Interviewer: The target is a DUF3791 domain-containing protein from Bacteroidales: MNLDVNQDNLYLFLPGKIASVASIIAANAHCSTLEAMQRFYASVTYQGLEKEETKLWHLGAVALYEMYCNQVADTSENK

The starting antibody Fv, numbered sequentially along each chain, is: VH: QVQLVQSGGGVVQPGRSLKLSCLASGYTFTSYFMNWVKQRPGRGLEWIGRIFPYDGNTHYNQDFKDRFTISRDKSKNTLYLQMNSLRPEDTAVYYCARRNYYGLADWGQGTLVTVSS VL: DIQMTQSPSTLSASVGDRVTITCKASENIEYDLSWYQQKPGKAPKLLIYGASYLQTGVPSRFSGSGSGTDFTLTISSLQPDDFATYYCGQYENYPFTFGQGTKVEVK

A model of the two together, with the target as the first chain:
Amino acid sequence: MNLDVNQDNLYLFLPGKIASVASIIAANAHCSTLEAMQRFYASVTYQGLEKEETKLWHLGAVALYEMYCNQVADTSENK
Amino acid sequence: QVQLVQSGGGVVQPGRSLKLSCLASGYTFTSYFMNWVKQRPGRGLEWIGRIFPYDGNTHYNQDFKDRFTISRDKSKNTLYLQMNSLRPEDTAVYYCARRNYYGLADWGQGTLVTVSS
Amino acid sequence: DIQMTQSPSTLSASVGDRVTITCKASENIEYDLSWYQQKPGKAPKLLIYGASYLQTGVPSRFSGSGSGTDFTLTISSLQPDDFATYYCGQYENYPFTFGQGTKVEVK
Repeated sequence: MNLDVNQDNLYLFLPGKIASVASIIAANAHCSTLEAMQRFYASVTYQGLEKEETKLWHLGAVALYEMYCNQVADTSENK
Repeated sequence: QVQLVQSGGGVVQPGRSLKLSCLASGYTFTSYFMNWVKQRPGRGLEWIGRIFPYDGNTHYNQDFKDRFTISRDKSKNTLYLQMNSLRPEDTAVYYCARRNYYGLADWGQGTLVTVSS
Repeated sequence: DIQMTQSPSTLSASVGDRVTITCKASENIEYDLSWYQQKPGKAPKLLIYGASYLQTGVPSRFSGSGSGTDFTLTISSLQPDDFATYYCGQYENYPFTFGQGTKVEVK
């Protein structure tokens, strides 16, 4: 089924992705799922994900996790 | 621009080891996932695994986990593939590749490894 | 593991032809699909990411479509530079996997 995703309905597609990304973060960073969700919600990756125009909602959890890691490391290196 | 320059290949006998190198330049080495990909002659592409150079975290295709190790040296901007207990079926071109947000956007030139008695 | 199946395995075409290559995933990969071009003796080159987005520097005659399990790469008017082998690759889940390739050759 082709659902036209827009800014008004994007919120329906995000909760599962957020939970999945948080699980990957938690496993790799050895932290709680709650802490992982807090880190993800605070990230530049999430800021992009919540905007339909970025099309990041197309990405699965592994790709979003890798993007999250990239942006976190890049921020740490560039301060 | 992004460059990945590979080295370390050659002809070896079965059971021996090789360590492949991939020198990265033109970007912040620690910020991007790096991958190794195998291509046997006349065959398709096979993902070996990846490393995140910032913290060294790895993930492997289970077919390679027993004998292959991915590592990096952050001070040299270099990615490595350690291949142990080599077999004739490991004869292939091995590529390093940098993953951007969506795909394997930058590739090294490839390194030929030949395993034969 | 997610299996990627391309068809056809080999395709004979002439300059100017519209070429269509398909890629099928064994399970839903949403939009996590890339297309690569490889010429003999060269590394693969990323053409399409996110199923439909052109990589920088890729000619607009290349396009991608699809989501879920069925994906298509189209070359609207084949050029001499386009004779090559094409691979789809999924990045929805580890291990990342590729289709077996489609060779586009001169008719």

Designer: Every structure and binding outcome here is a computed prediction, not a measurement.

Interviewer: The first step is light-chain E to V at position 92, in CDR-L3. Is binding predicted to be tighter than at the start?

Designer: No, about as tight. E92 only grazes target G60 and V62, and valine grazes V62, so the charge seems to matter little. The starting sequence remains the working design.

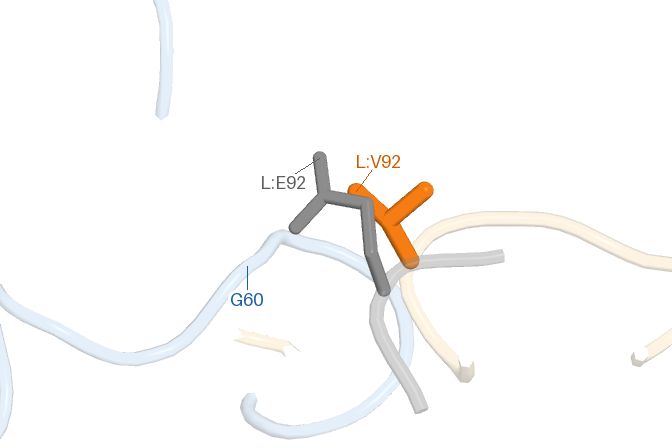
Light-chain E to V at position 92 near target G60, with the old side chain gray, the new one orange and the target blue. Here and below, any dashes link polar atoms that lie close in one sampled model; a bond that most other predictions lack is treated as absent in the text.

Interviewer: With heavy-chain Y to H at position 101, in CDR-H3, and light-chain F to V at position 96, in CDR-L3, would binding suffer?

Designer: Yes, it is predicted to. Histidine keeps tyrosine's contact with target M67 but loses the packing and hydrogen bond to N70. Valine seems too short to reach target V62 as F96 does. Either could be responsible, and both are dropped.

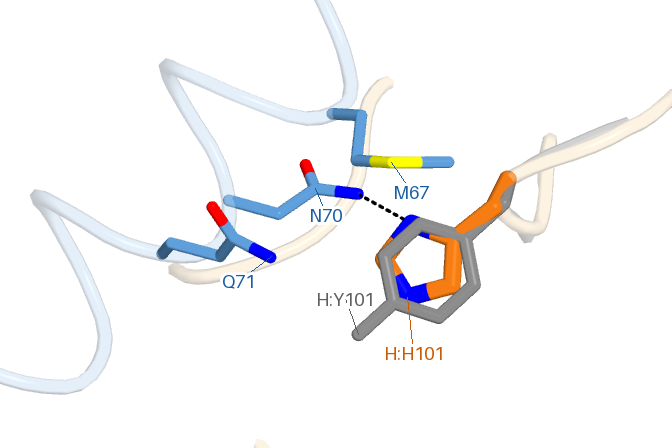
Heavy-chain Y to H at position 101, with target M67, N70 and Q71.

Interviewer: What is the impact of heavy-chain S to T at position 31, in CDR-H1?

Designer: Predicted binding strength increases. Serine's backbone hydrogen bond to target N70 gives way to threonine packing against A73 and D74, and heavy-chain Y54 gains contact with target E77. The added methyl probably fits this helix more snugly. T31 joins the working design.

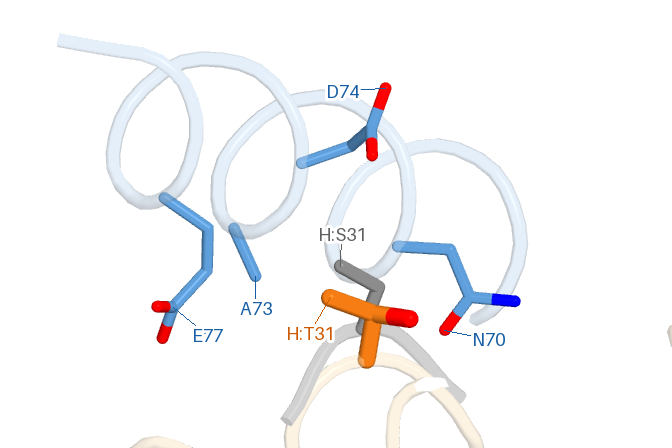
Heavy-chain S to T at position 31, with target N70, A73, D74 and E77.

Interviewer: Do heavy-chain Y to H at position 32, in CDR-H1, and light-chain D to L at position 32, in CDR-L1, disrupt association?

Designer: Yes, in the prediction. Either heavy-chain ring only brushes target N70. Leucine rests against target L59 but cannot make aspartate's hydrogen bond to the G60 backbone, which may be the cost. Neither stays.

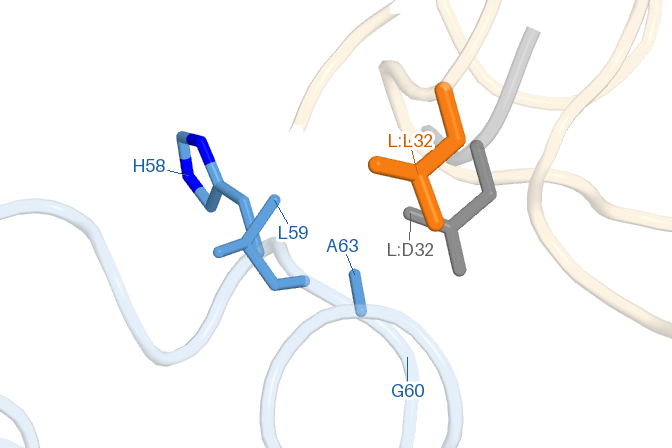
Light-chain D to L at position 32, with target H58, L59, G60 and A63.

Interviewer: Do heavy-chain R to N at position 50, in CDR-H2, and light-chain Y to W at position 31, in CDR-L1, tighten binding?

Designer: Yes, the pair is predicted to bind more tightly and is kept. Arginine hardly meets target N28 and Y65, whereas asparagine hydrogen-bonds to E66. Heavy-chain N57 and H59 now bond to Y65 and N28 respectively, perhaps given room by the shorter side chain. Tryptophan's broader ring covers target W57 as well as tyrosine's partner, H58. The credit cannot be divided.

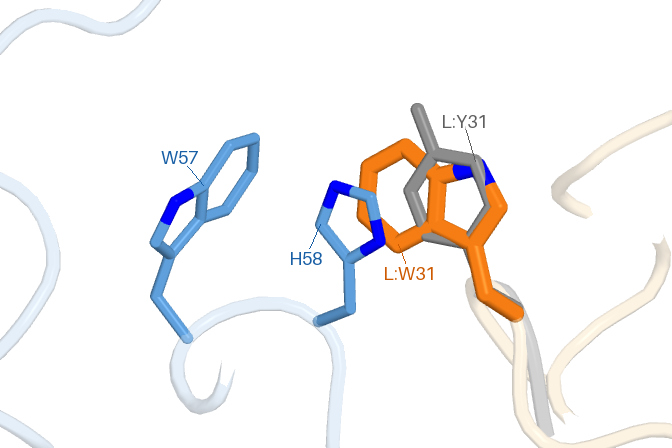
Light-chain Y to W at position 31, with target W57 and H58.

Interviewer: Would binding suffer with heavy-chain R to F at position 99, in CDR-H3, and light-chain F to N at position 96?

Designer: Yes, modelled binding weakens, so both are discarded. Arginine's salt bridge to target E66 is traded for ring contact with A63, and asparagine scarcely reaches F96's partner, target V62. Charge pairing and hydrophobic cover plausibly both matter.

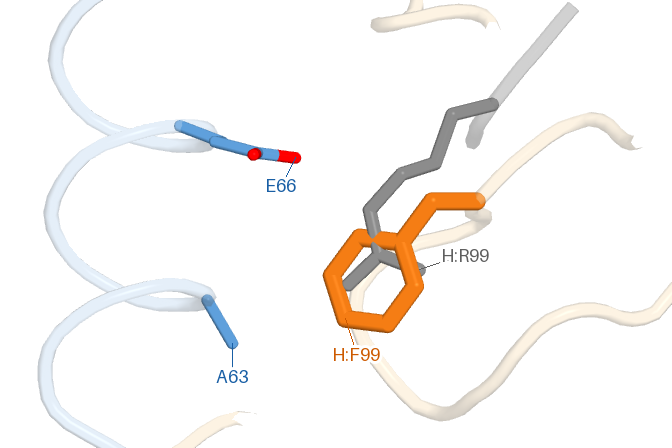
Heavy-chain R to F at position 99, with target A63 and E66.

Interviewer: How do heavy-chain F to I at position 33, in CDR-H1, and Y to F at position 101 affect binding?

Designer: Predicted strength decreases. F33 spans target Y65, E66 and C69, while isoleucine reaches only E66. F101 retains target M67 and N70 and adds E66, so I suspect the missing ring at 33. Neither is kept.

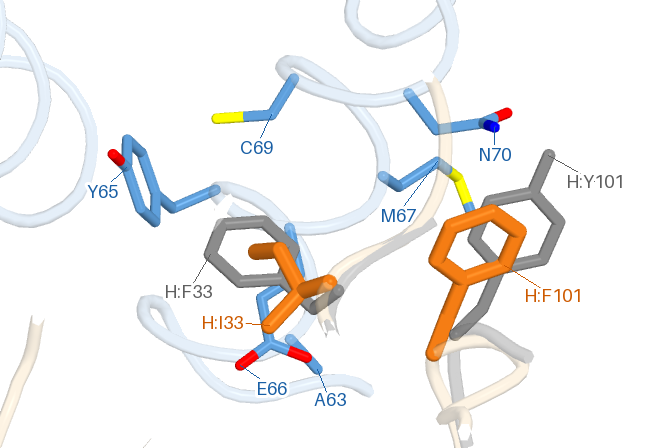
Heavy-chain F to I at position 33 and Y to F at position 101, with target Y65, E66, M67, C69 and N70.

Interviewer: Do heavy-chain Y to L at position 102, in CDR-H3, and light-chain D to I at position 32 disrupt association?

Designer: Yes, the predicted loss is large. Y102 lies against target L59, but leucine finds no stable partner. Isoleucine keeps aspartate's L59 contact without its bond to the G60 backbone, and light-chain W31 loses target W57. The hold on this target loop appears to loosen from both chains, and the pair is dropped.

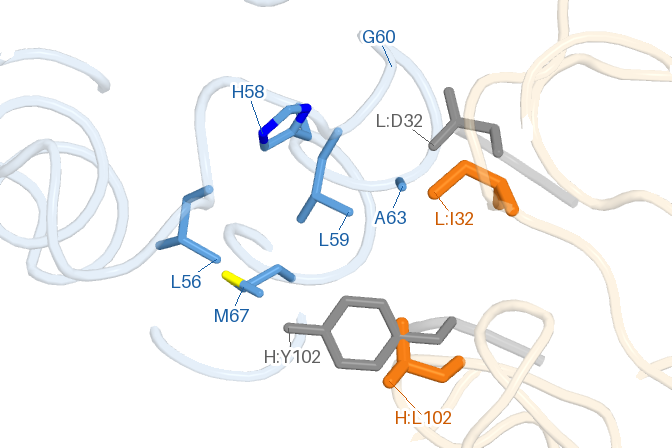
Heavy-chain Y to L at position 102 and light-chain D to I at position 32, with target H58, L59 and G60.

Interviewer: Is binding tighter with heavy-chain T to S at position 31 and F to Y at position 52, in CDR-H2?

Designer: No, it is predicted to be looser. Serine gives up threonine's packing against target A73 and D74. Tyrosine hydrogen-bonds to the target backbone at C69 and N70 but loses phenylalanine's packing against N70 and A73. The reversion may contribute, given threonine's earlier gain. Neither stays.

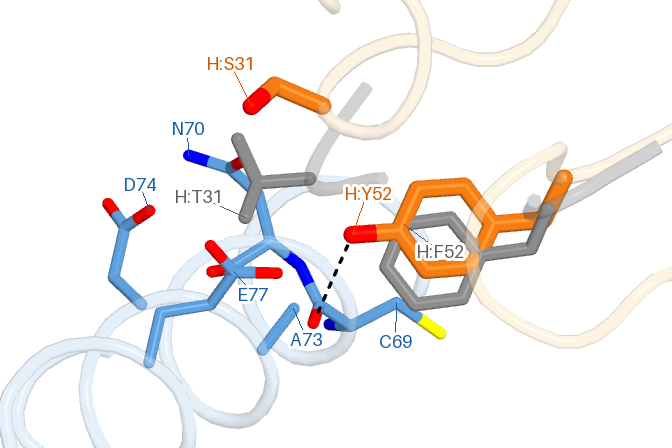
Heavy-chain T to S at position 31 and F to Y at position 52, with target C69, N70, A73 and D74.

Interviewer: Would heavy-chain R to H at position 99 and light-chain N to W at position 93, in CDR-L3, hurt binding?

Designer: Yes, computed binding suffers. Where asparagine skims target V62, tryptophan reaches S20, I24 and A61. But mostly neutral histidine offers target E66 a hydrogen bond in place of a salt bridge, which may outweigh that new surface. Both are set aside.

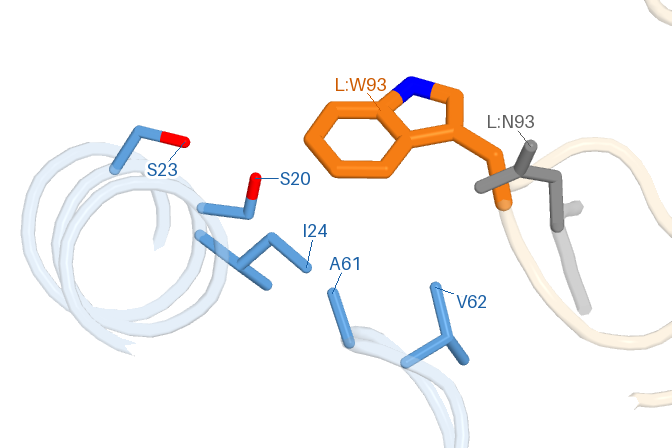
Light-chain N to W at position 93, with target S20, I24, A61 and V62.

Interviewer: What is the impact of heavy-chain F to H at position 52 and Y to E at position 101?

Designer: Predicted strength increases, and both enter the working design. Histidine keeps target C69, loses A73, and replaces packing against N70 with a hydrogen bond. Glutamate keeps target M67 but lets go of N70. A polar ring may suit N70's amide, though with packing lost overall, the contacts don't fully explain the gain.

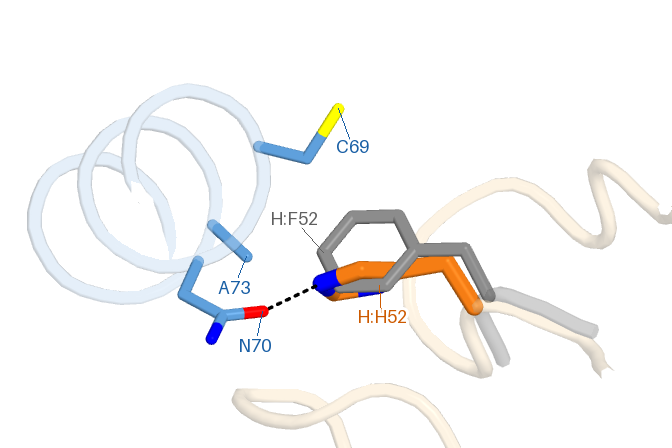
Heavy-chain F to H at position 52, with target C69, N70 and A73.

Interviewer: Do heavy-chain N to K at position 50 and E to H at position 101 disrupt association?

Designer: Yes, in the model, so neither is kept. Lysine turns the hydrogen bond with target E66 into a salt bridge, and histidine touches M67 as glutamate does. However, heavy-chain N57 and H59 lose their bonds to target Y65 and N28. A long side chain at 50 may crowd these neighbours.

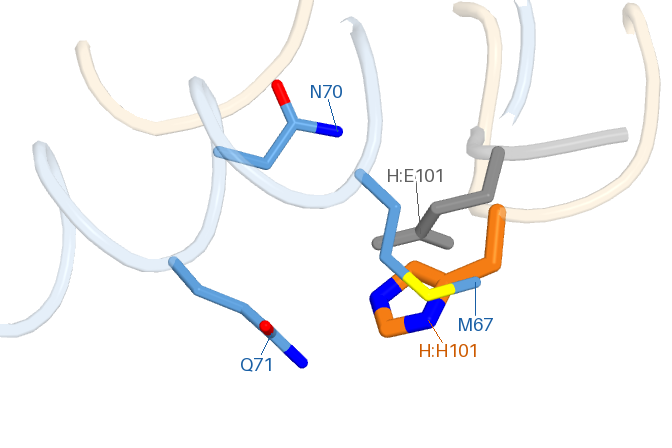
Heavy-chain E to H at position 101, with target M67, N70 and Q71.

Interviewer: Do light-chain E to S at position 92 and F to H at position 96 tighten binding?

Designer: No, predicted binding is less tight. Serine, like glutamate, is marginal to the interface. Histidine exchanges packing against target V62 for a hydrogen bond to E66, possibly a poor trade beside a hydrophobic residue. Both are dropped.

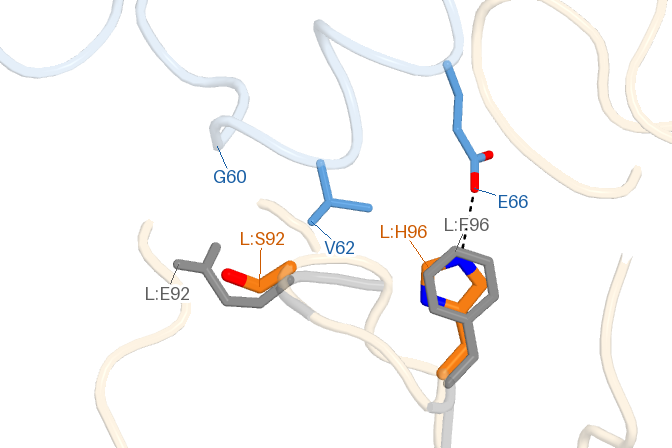
Light-chain E to S at position 92 and F to H at position 96, with target G60, V62 and E66.

Interviewer: Would binding suffer with light-chain F to H at position 96 alone?

Designer: Yes, it is expected to. Here histidine retains target V62 and bonds to E66, but heavy-chain Y54 loses its bond to target S76, and N57 its packing against N28. Burying a polar ring may cost more than the new bond repays. F96 stays.

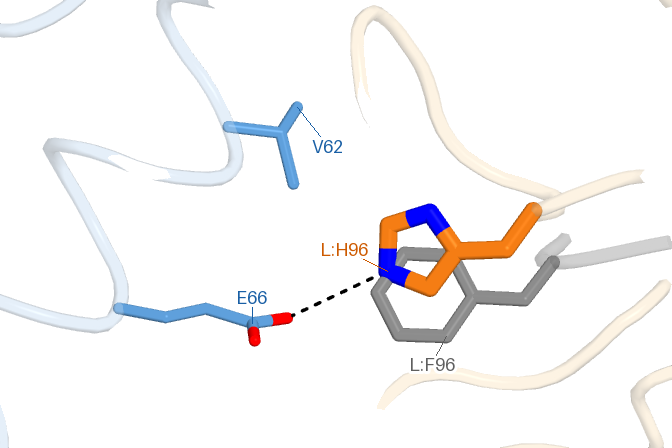
Light-chain F to H at position 96, with target V62 and E66.

Interviewer: And the impact of that mutation together with heavy-chain Y to H at position 32?

Designer: Predicted strength decreases. H32 sits more closely against target N70 than tyrosine does, but light-chain H96 again contacts V62 and E66, with the same losses elsewhere. H96 alone could account for this, and neither is adopted.

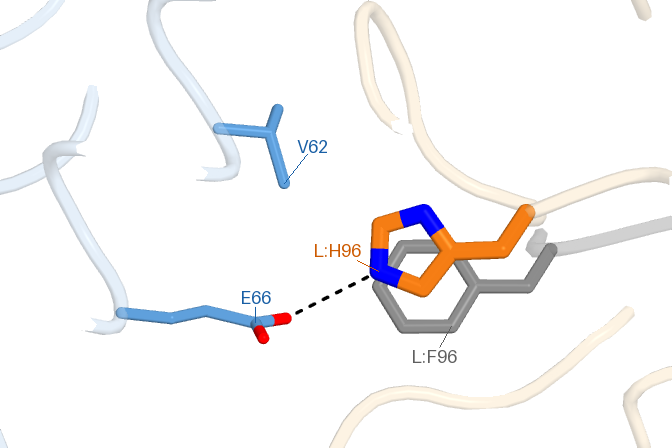
Light-chain F to H at position 96, with target V62 and E66.

Interviewer: Does heavy-chain Y to H at position 32 with light-chain Y to N at position 91, in CDR-L3, disrupt association?

Designer: Yes, as modelled. Position 32 only skims target N70 either way. Y91 covers target A63, whereas asparagine just brushes V62 and A63, making it the likelier cause. The working design is unchanged.

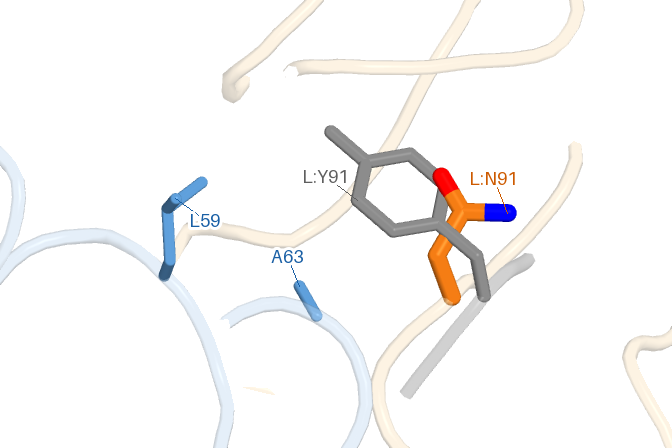
Light-chain Y to N at position 91, with target L59 and A63.

Interviewer: Does heavy-chain Y to H at position 32 alone bind more tightly?

Designer: No, about as tightly in the prediction. Both rings make only glancing contact with target N70, which suggests the partner mutations caused the losses in its pairings. Y32 stays.

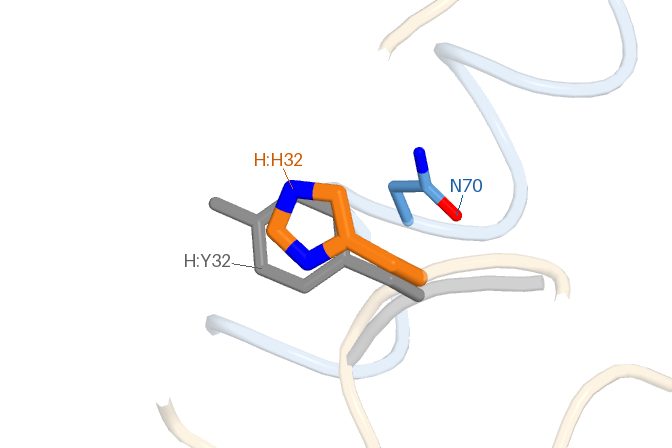
Heavy-chain Y to H at position 32, with target N70.

Interviewer: Would light-chain Y to N at position 91 alone hurt binding?

Designer: Yes, predicted binding suffers. Asparagine again gives up the close fit against target A63, whose small nonpolar side chain probably favors a large ring opposite it. Y91 stays.

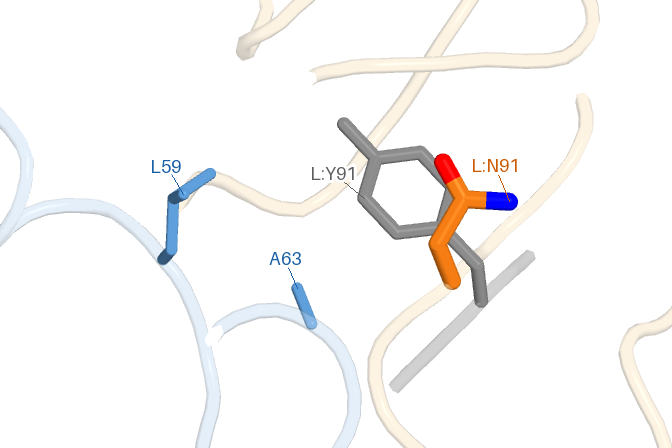
Light-chain Y to N at position 91, with target L59 and A63.

Interviewer: Which design is best overall?

Designer: The one carrying heavy-chain T31, N50, H52 and E101 with light-chain W31. It is predicted to bind far better than the start, with a confidently modelled interface.

Its sequence is: VH: QVQLVQSGGGVVQPGRSLKLSCLASGYTFTTYFMNWVKQRPGRGLEWIGNIHPYDGNTHYNQDFKDRFTISRDKSKNTLYLQMNSLRPEDTAVYYCARRNEYGLADWGQGTLVTVSS VL: DIQMTQSPSTLSASVGDRVTITCKASENIEWDLSWYQQKPGKAPKLLIYGASYLQTGVPSRFSGSGSGTDFTLTISSLQPDDFATYYCGQYENYPFTFGQGTKVEVK

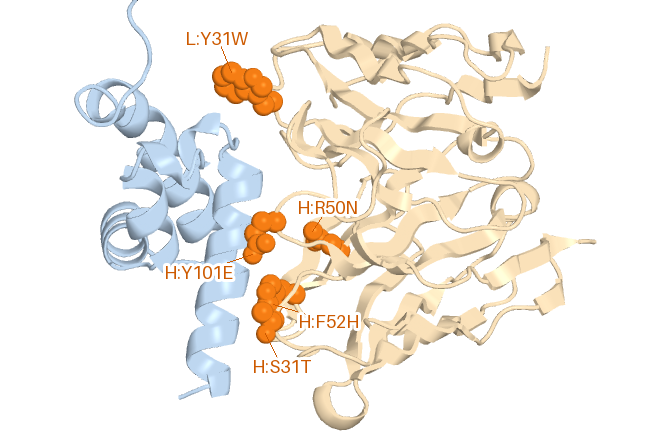
The final complex, with the target pale blue, the binder pale orange and side chains that differ from the start as orange spheres.

Interviewer: What does this target want from a binder?

Designer: The predictions favor polar partners for target E66: positively charged heavy-chain R99, short heavy-chain N50 and light-chain Y94. Heavy-chain N57 and H59 bond to target N28 and Y65. Further along the E66 helix, they favor heavy-chain T31 over serine, rings at 33 and 54, and H52 bonding to target N70, alongside E101 against M67.

Across target W57 to A63, they favor aromatics: light-chain W31, Y91 and F96, and heavy-chain Y102. Light-chain D32 bonds to the target's G60 backbone, and light-chain E30 pairs with its K17.

The clearest changes to avoid are asparagine at light-chain 91 and histidine at light-chain 96. Paired mutations also argue against removing R99's charge, lengthening N50, or making D32, F33 or Y102 aliphatic. An added hydrogen bond or salt bridge does not by itself ensure better predicted binding.